Target: RNase H type-1 domain-containing protein from Gossypium.

Target sequence: MSSKWLPPERAVVKINFDATFKQNLHQSCSSFVIRNDLGLVMGSGLILNSNVADAFSSEALACLQTLTFAKEMGLS

Starting binder sequence: MLIEAYGKFKDEDGDEVPIVGIYDDGKDILAFIPDPEKYEEYKKKAEKIEKELGVKVIFLDFDGIKNYELEDEDLPHLKVLKEEEQ

Backbone model:
Amino acid sequence: MSSKWLPPERAVVKINFDATFKQNLHQSCSSFVIRNDLGLVMGSGLILNSNVADAFSSEALACLQTLTFAKEMGLS
Amino acid sequence: MLIEAYGKFKDEDGDEVPIVGIYDDGKDILAFIPDPEKYEEYKKKAEKIEKELGVKVIFLDFDGIKNYELEDEDLPHLKVLKEEEQ
């Protein structure tokens, strides 16, 4: 390992999420990947949703599901 | 503990709307950064989402914070997001 690695001063968890939305079915699929500062996958998830009204709703739902997943993992 | 979740979606006009999920010490907030011209349209959608999901939704712009219900101390990490996009 290079000597450039430093421990973080504050526990910060960063996650990427996305949603695919099927308008004619009112369904979406939420996906998310949690990575640490070294790019290692700490966790990931896929959630199928029904009764989703539009793309805006699908992204909002995916975002909240991502926060919930991270909280349940207790990442700090 | 601070959790930041990043996403975006493309609206019907083809505009990208960033979404940031924020969990900071027991607060869940969804922040949308839409075109200011579309603020009222998205506010109506946000009110529905707040009721259905039980989460607070705010709107931000690149020049500052335009949400009447948040203090500057609630959003310290969003300054970093704005700087990274320039």
């Amino acid at each position: 390992m290079s000597s450039k690695w430093l421990p973080p001063e504050r526990a910060v968890v960063k996650i990427n999420f996305d949603a695919t939305f099927k308008q004619n079915l009112h369904q979406s699929c939420s996906s998310f990947v949690i990575r640490n500062d070294l790019g290692l996958v700490m966790g990931s998830g896929l959630i199928l949703n029904s009764n989703v009204a539009d793309a805006f709703s699908s992204e909002a739902l995916a975002c909240l599901q991502t926060l919930t997943f991270a909280k349940e993992m207790g990442l700090s | 503990m601070l959790i930041e979740a990043y996403g975006k979606f493309k609206d019907e006009d083809g505009d990208e709307v960033p979404i940031v999920g924020i969990y900071d010490d027991g607060k869940d907030i969804l922040a949308f950064i839409p075109d200011p011209e579309k603020y009222e349209e998205y506010k109506k959608k946000a009110e529905k989402i707040e009721k259905e999901l039980g989460v607070k939704v705010i709107f931000l712009d690149f020049d500052g914070i335009k949400n009447y219900e948040l203090e500057d101390e609630d959003l310290p990490h969003l300054k970093v997001l704005k700087e990274e996009e320039q």

All structures and outcomes here are computed predictions rather than measurements, and real binding may differ.

## Step 1

With Leu2Lys and Ala5Leu in place, the binder is predicted to bind worse than the starting design, which is retained. In the binder's first strand, position 2 loses its packing against target Val12 and its backbone hydrogen bond to target Val13. The larger Leu5 newly reaches target Ile15 and Leu67, but binder Tyr6 loses its backbone bond to target Phe17. Poorer strand pairing may outweigh the added packing.

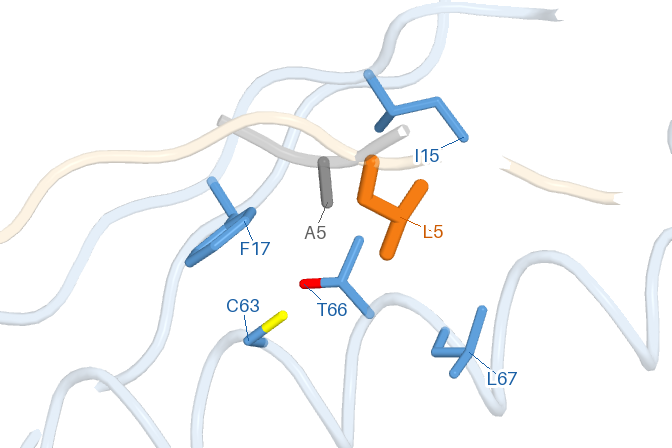
Ala5Leu near target Ile15, Phe17 and Leu67, with the old side chain gray, the new one orange and target residues blue. Here and below, any dashes link polar atoms that lie close in one sampled model; the description keeps to bonds found in a majority of the models.

## Step 2

The predicted effect of Gly7His with Leu30Phe is a large loss of binding, and neither is kept. Beforehand, binder Gly7 grazes target Phe17, and Leu30, in the third strand, rests on target Ala60 and Cys63. The variant cannot be placed reliably, possibly because one or both rings crowd the interface.

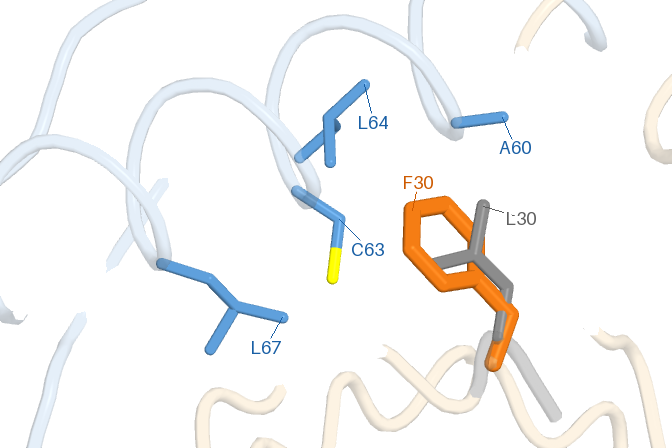
Leu30Phe beside target Ala60, Cys63 and Leu64.

## Step 3

Ile22Arg and Tyr23Asn make the binder far less sticky in the model, so the starting design stands. The original second-strand residues lie near target Leu67 and against target Lys71, respectively. No dependable complex emerges, but polar replacements may be poorly suited to the nonpolar surface here.

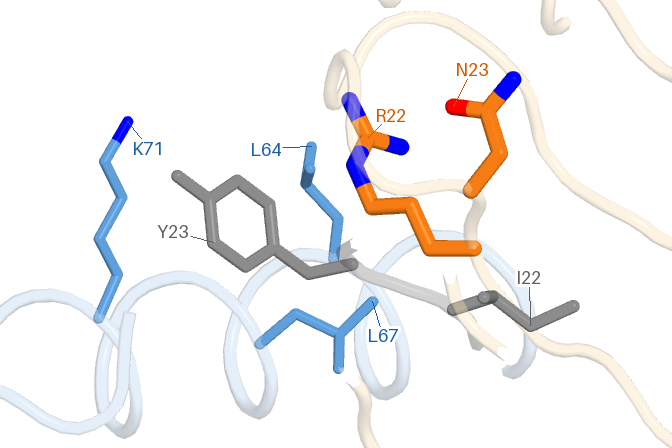
Ile22Arg and Tyr23Asn near target Leu67 and Lys71.

## Step 4

Predicted binding by the Tyr23Leu and Asp28Ile variant surpasses that of the starting design, and both substitutions are carried forward. Where binder Tyr23 meets only target Lys71, leucine also reaches target Leu67, Ala70 and Ser76. In the third strand, Ile28 trades a salt bridge with target Lys71 for packing against target Leu64 and Leu67, while that lysine bonds to the backbone of binder Gly26. Covering the helix's leucines is probably worth more than the charge pair.

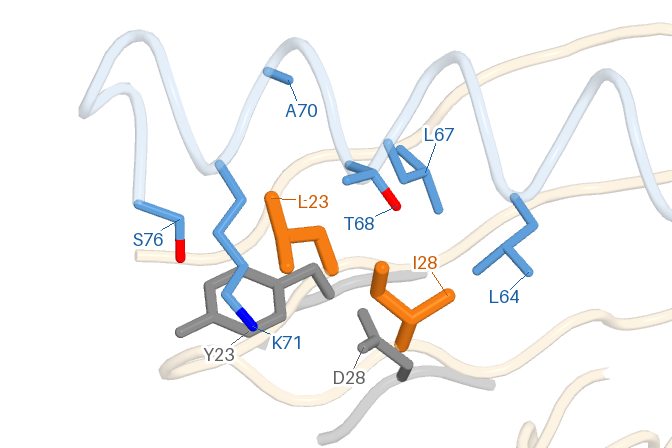
Tyr23Leu and Asp28Ile with target Leu64, Leu67, Ala70 and Lys71.

## Step 5

Carrying Met1Tyr, Ile3Phe, Gly26Tyr and Tyr42Phe, the binder is severely impaired in predicted binding relative to the best design so far, and the set is dropped. Binder Ile3 normally sits among target Val13, Ile15 and Leu75, and Gly26 bonds to target Lys71 from a loop. Aromatic bulk may not fit these sites, although the variant's placement is too uncertain to tell.

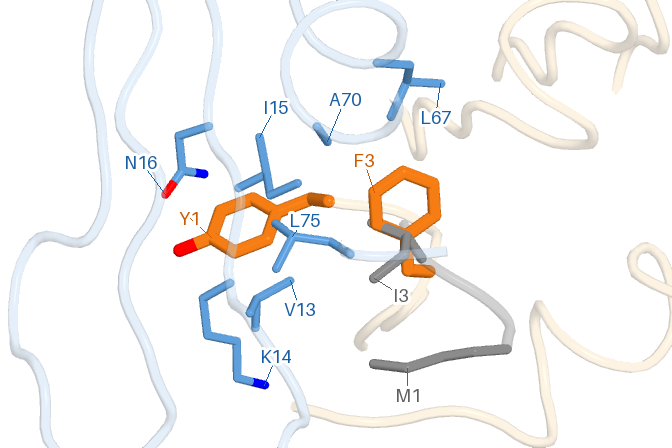
Ile3Phe and Met1Tyr laid onto the earlier pose, near target Val13, Ile15 and Leu75.

## Step 6

With Leu2Lys and Asp25Glu, the binder is expected to bind worse, and neither is adopted. Lys2 restores packing with target Val12 and the backbone bond to target Val13. However, the binder loop loses its hydrogen bonds from position 25 to target Ser76 and from Gly26 to target Lys71, which may be the greater cost.

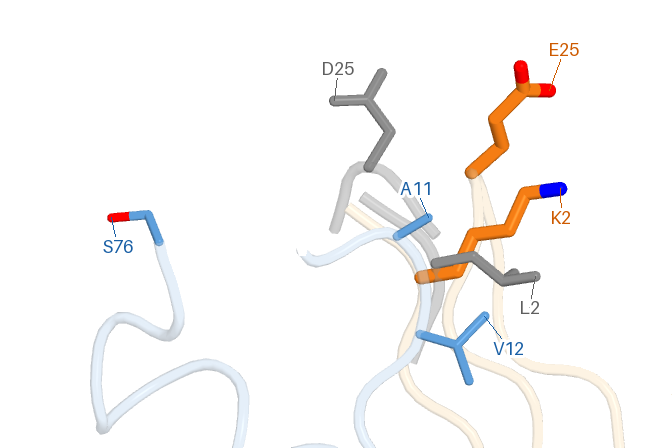
Leu2Lys and Asp25Glu with target Ala11, Val12 and Ser76.

## Step 7

The net result of Phe9Lys, Lys10Trp, Ile28Val and Lys45Leu is weaker predicted binding, so all are discarded. Binder position 9 loses its aromatic contact with target Phe56, and position 45, in the first helix, loses its salt bridge to target Asp54. Either loss could matter. Trp10 finds no stable partner, while Val28 still meets target Leu64 and Leu67.

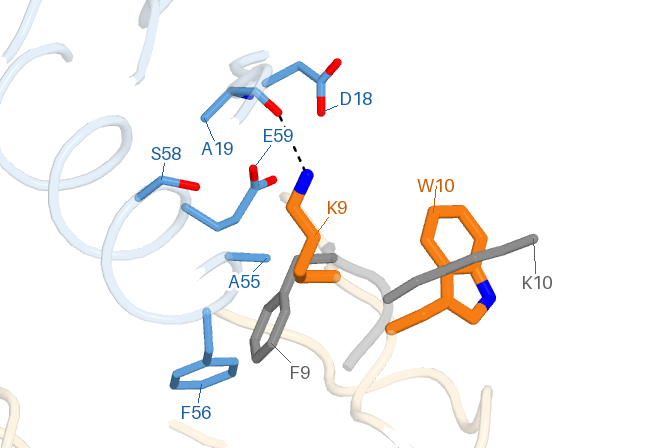
Phe9Lys and Lys10Trp near target Ala55, Phe56 and Glu59.

## Step 8

Leu23Tyr, Ile28Asp, Leu53Lys and Lys79Glu lower the modelled affinity and are not kept. The first two reverse step 4, recovering the salt bridge to target Lys71 but giving up their packing against target Leu67. In the binder's first helix, Lys53 retains target Leu64 but loses target Ala60 and Leu61. Nonpolar coverage again appears more valuable than the salt bridge.

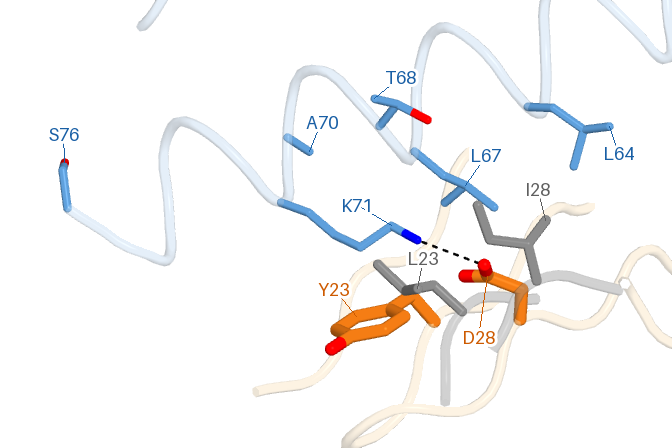
Leu23Tyr and Ile28Asp beside target Leu64, Leu67 and Lys71.

## Step 9

Computed binding by the Leu2Lys, Ile19Val, Leu30Ile and Gly64Glu variant exceeds that of the best design so far, and all four are carried forward. Binder Val19, in the second strand, keeps target Phe17 and Glu59 but releases target Cys63. Ile30 preserves the contacts with target Ala60 and Cys63, and binder Val55 newly meets target Leu64. Binder Lys2 and Glu64 make no persistent contact. The reshaped sheet may sit more comfortably, but the contacts do not clearly explain the gain.

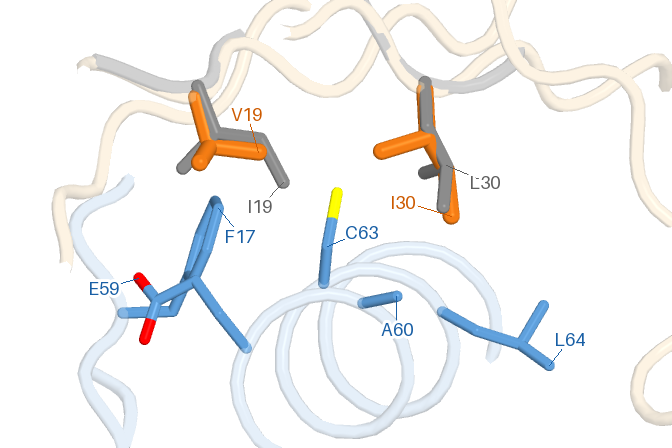
Ile19Val and Leu30Ile with target Phe17, Glu59, Ala60 and Cys63.

## Step 10

Carrying Phe9His, Leu23His, Leu53Arg and Val55Ala, the binder is greatly impaired in predicted binding, and the step 9 design stays. His23 retains only target Lys71. Arg53 bonds to the backbone of target Ser50 but leaves target Ala60 and Leu64, and binder Lys45 loses its salt bridge. His9 and Ala55 keep their partners, so lost packing at positions 23 and 53 is a plausible contributor.

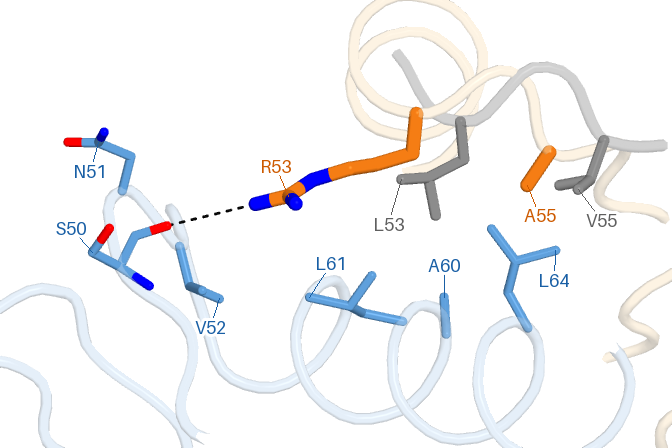
Leu53Arg and Val55Ala near target Ser50, Leu61 and Leu64.

## Step 11

With Ala5Phe, Val20Trp, Leu23Tyr and Gly26Tyr in place, the binder is predicted to bind far worse, and the set is rejected. No reliable arrangement is found. Every substitution adds bulk, and binder Ala5 already touches target Ile15, Phe17 and Leu67 with only a methyl side chain, which suggests overcrowding.

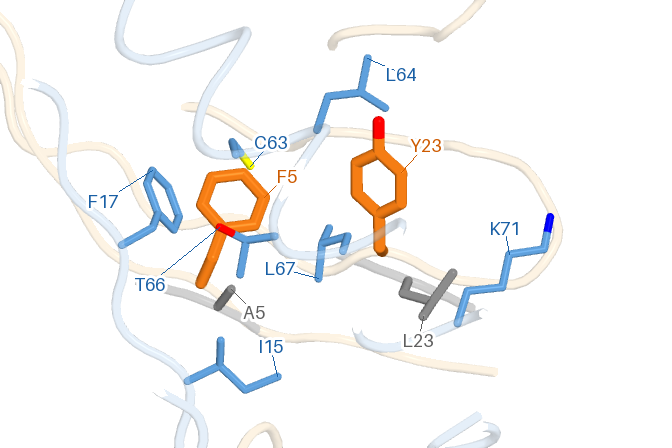
Ala5Phe and Leu23Tyr laid onto the earlier pose, with target Ile15, Phe17, Leu67 and Lys71.

## Step 12

Taken together, Ile28Asp, Phe32Ile, Leu53Lys and Asp63Lys are unfavorable for predicted binding and are dropped. Asp28 pairs with target Lys71 but leaves target Leu64. Binder positions 32 and 53 both lose target Ala60, and Leu23 loses target Leu67 and Ser76. As in step 8, the salt bridge apparently fails to offset thinner packing.

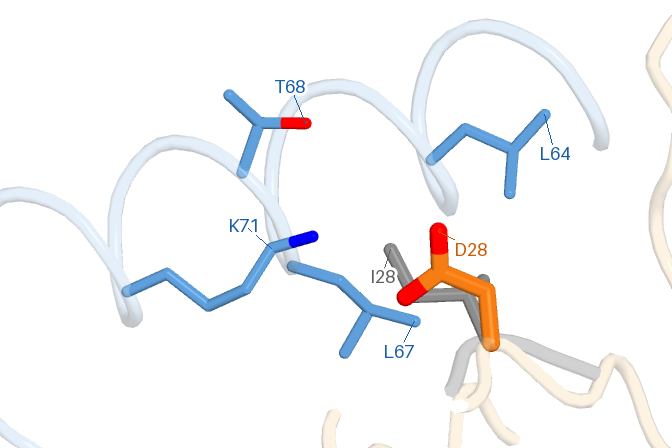
Ile28Asp beside target Leu64, Leu67 and Lys71.

## Step 13

Ala5Glu, Tyr6Lys, Leu53Tyr and Glu73Met sharply reduce the modelled affinity, and none is retained. The new contacts cannot be determined. Glu5 would put a charge among target Ile15, Phe17 and Leu67, and Met73 cannot keep the binder loop's salt bridge to target Lys14, so both are plausible liabilities.

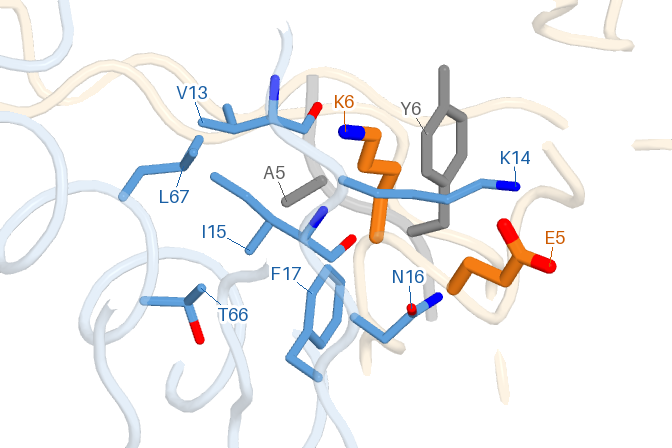
Ala5Glu and Tyr6Lys laid onto the earlier pose, near target Lys14, Ile15 and Phe17.

## Step 14

Predicted binding by the Gly7Ser and Leu23Tyr variant trails that of the best design so far, which is retained. Binder Ser7 adds hydrogen bonds to target Glu59 and the backbone of target Phe17. Tyr23, however, again meets only target Lys71, giving up target Leu67, Ala70 and Ser76. This narrower contact seems the likelier cause.

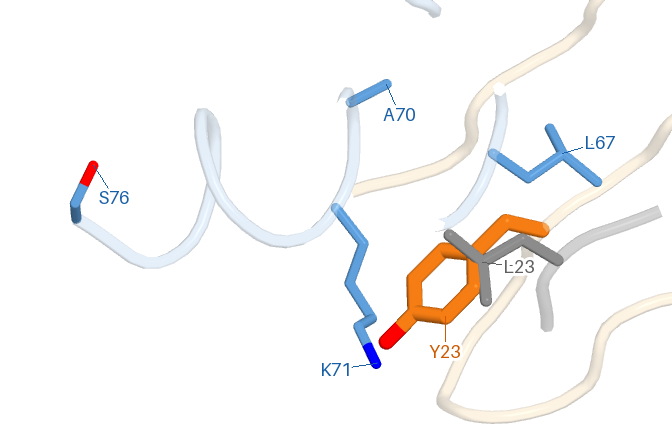
Leu23Tyr with target Leu67, Ala70, Lys71 and Ser76.

## Step 15

Carrying Gly7Ser, Ile28Tyr, Ile65Leu and Val80Lys, the binder is essentially unchanged in predicted binding, and the set is not adopted. Ser7 repeats its hydrogen bonds, while Tyr28 keeps target Leu64 and Leu67 and bonds to target Thr68. Binder Lys8 loses its backbone bond to target Glu59, and positions 65 and 80 remain out of steady contact. Serine thus appears tolerable, supporting Leu23Tyr as the liability in step 14.

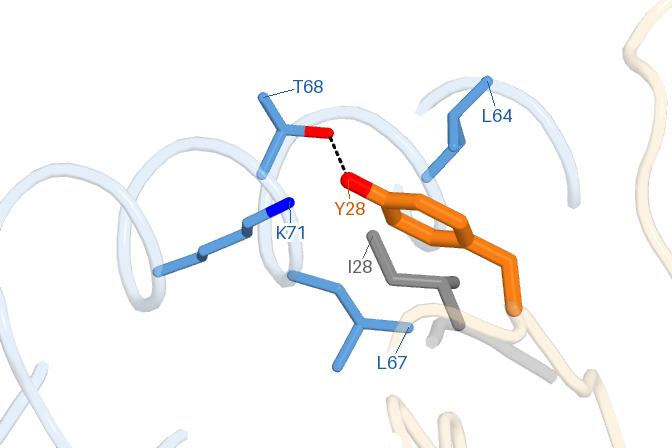
Ile28Tyr beside target Leu64, Leu67 and Thr68.

## Step 16

With Tyr6His, Phe9Asp, Gly21Met and Phe32Met, the binder is expected to bind far worse, and all are discarded. The complex is not confidently modelled. Two binder rings that contact target Phe56 are removed, Asp9 may repel target Glu59, and Met21 may crowd the space beside target Phe17, Cys63 and Leu67.

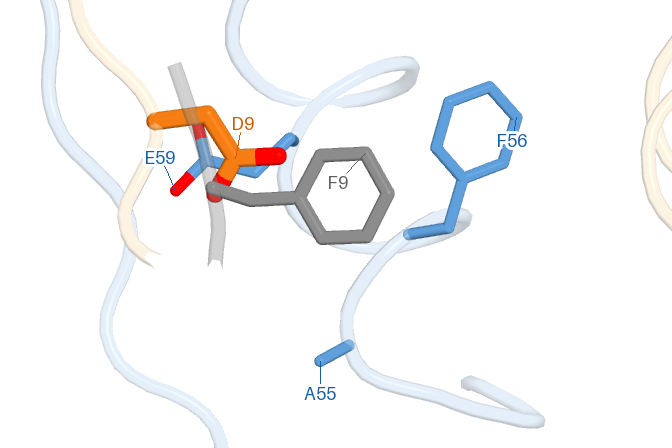
Phe9Asp near target Ala55, Phe56 and Glu59.

## Step 17

The combined effect of Glu4Lys, Ala5Arg, Gly7Ala and Leu53Lys is a steep fall in predicted binding, so none is kept. No trustworthy structure results. Arg5 would bring a long, charged side chain into alanine's nonpolar site, and Lys53 replaces a leucine that covers target Ala60, Leu61 and Leu64. Either could contribute.

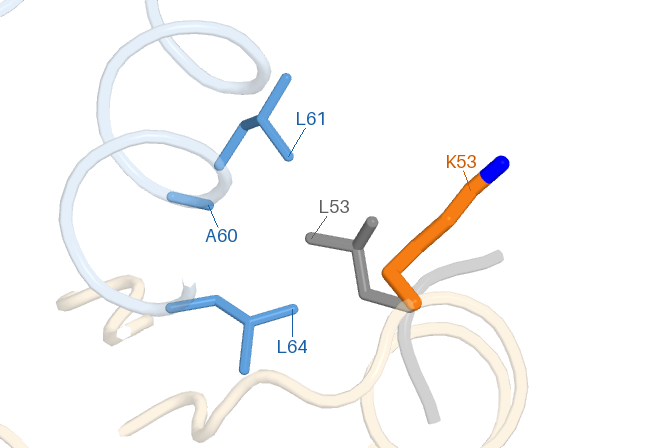
Leu53Lys laid onto the earlier pose, with target Ala60, Leu61 and Leu64.

## Step 18

Ile30Tyr and Ala46Tyr leave the binder much less sticky in the model and are rejected. Binder Ile30 lies against target Ala60 and Cys63, and Ala46, in the first helix, just brushes target Phe56. The variant's position is uncertain, but the outcome echoes step 2 and suggests little room for a ring at position 30, although neither step isolates that change.

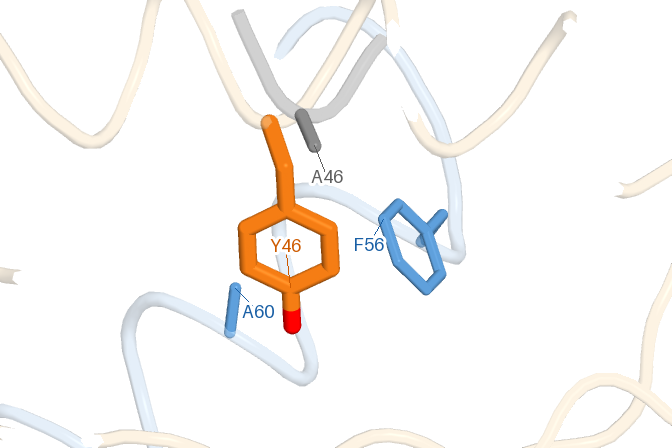
Ala46Tyr near target Phe56 and Ala60.

## Step 19

Computed binding by the Ile28Tyr and Asp74Tyr variant falls below that of the best design so far, and neither is adopted. Tyr28 still covers target Leu64 and Leu67, but binder loop position 74 loses its salt bridge to target Lys14. The links from binder Gly26 to target Lys71 and from binder Lys45 to target Asp54 also disappear. Since Tyr28 appears tolerated in step 15, Asp74Tyr is the more probable cause.

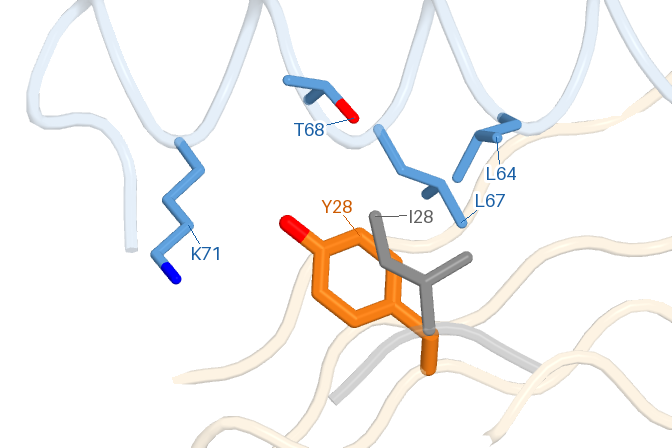
Ile28Tyr with target Leu64, Leu67, Thr68 and Lys71.

## Final design

The best design overall comes from step 9 and carries Leu2Lys, Ile19Val, Tyr23Leu, Asp28Ile, Leu30Ile and Gly64Glu. It is predicted to bind far better than the starting design, with a confidently modelled interface.

Final binder sequence: MKIEAYGKFKDEDGDEVPVVGILDDGKIIIAFIPDPEKYEEYKKKAEKIEKELGVKVIFLDFDEIKNYELEDEDLPHLKVLKEEEQ

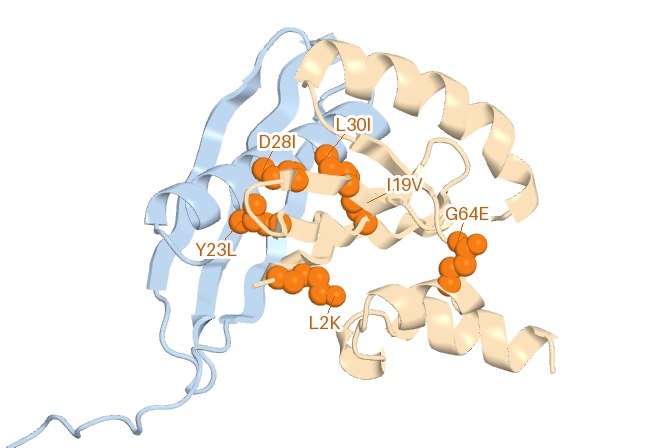
The final complex, with the target pale blue, the binder pale orange and side chains that differ from the start as orange spheres.

## What the predictions favor

The predictions favor a binder that pairs its first strand with target Ile15 and Phe17, through the backbone of Tyr6, and covers the neighboring target helix with nonpolar side chains. Binder Leu23, Ile28, Ile30 and Leu53 provide aliphatic packing from target Ala60 to Lys71, though position 28 also appears to accept tyrosine. The binder's aromatic Phe9, Phe32 and Tyr42 surround target Phe56, while its compact Ala5 and Val19 meet target Phe17. The favored polar contacts are the salt bridges from binder Lys45 to target Asp54 and from binder Glu73 and Asp74 to target Lys14, along with the backbone bond from binder Gly26 to target Lys71.

The predictions disfavor bulk or charge at binder position 5, rings at 23, 26 and 30, and charge at 9, 28 and 53, even when it creates a salt bridge or hydrogen bond. Because every step combines substitutions, these preferences are inferred from recurring patterns rather than from isolated effects.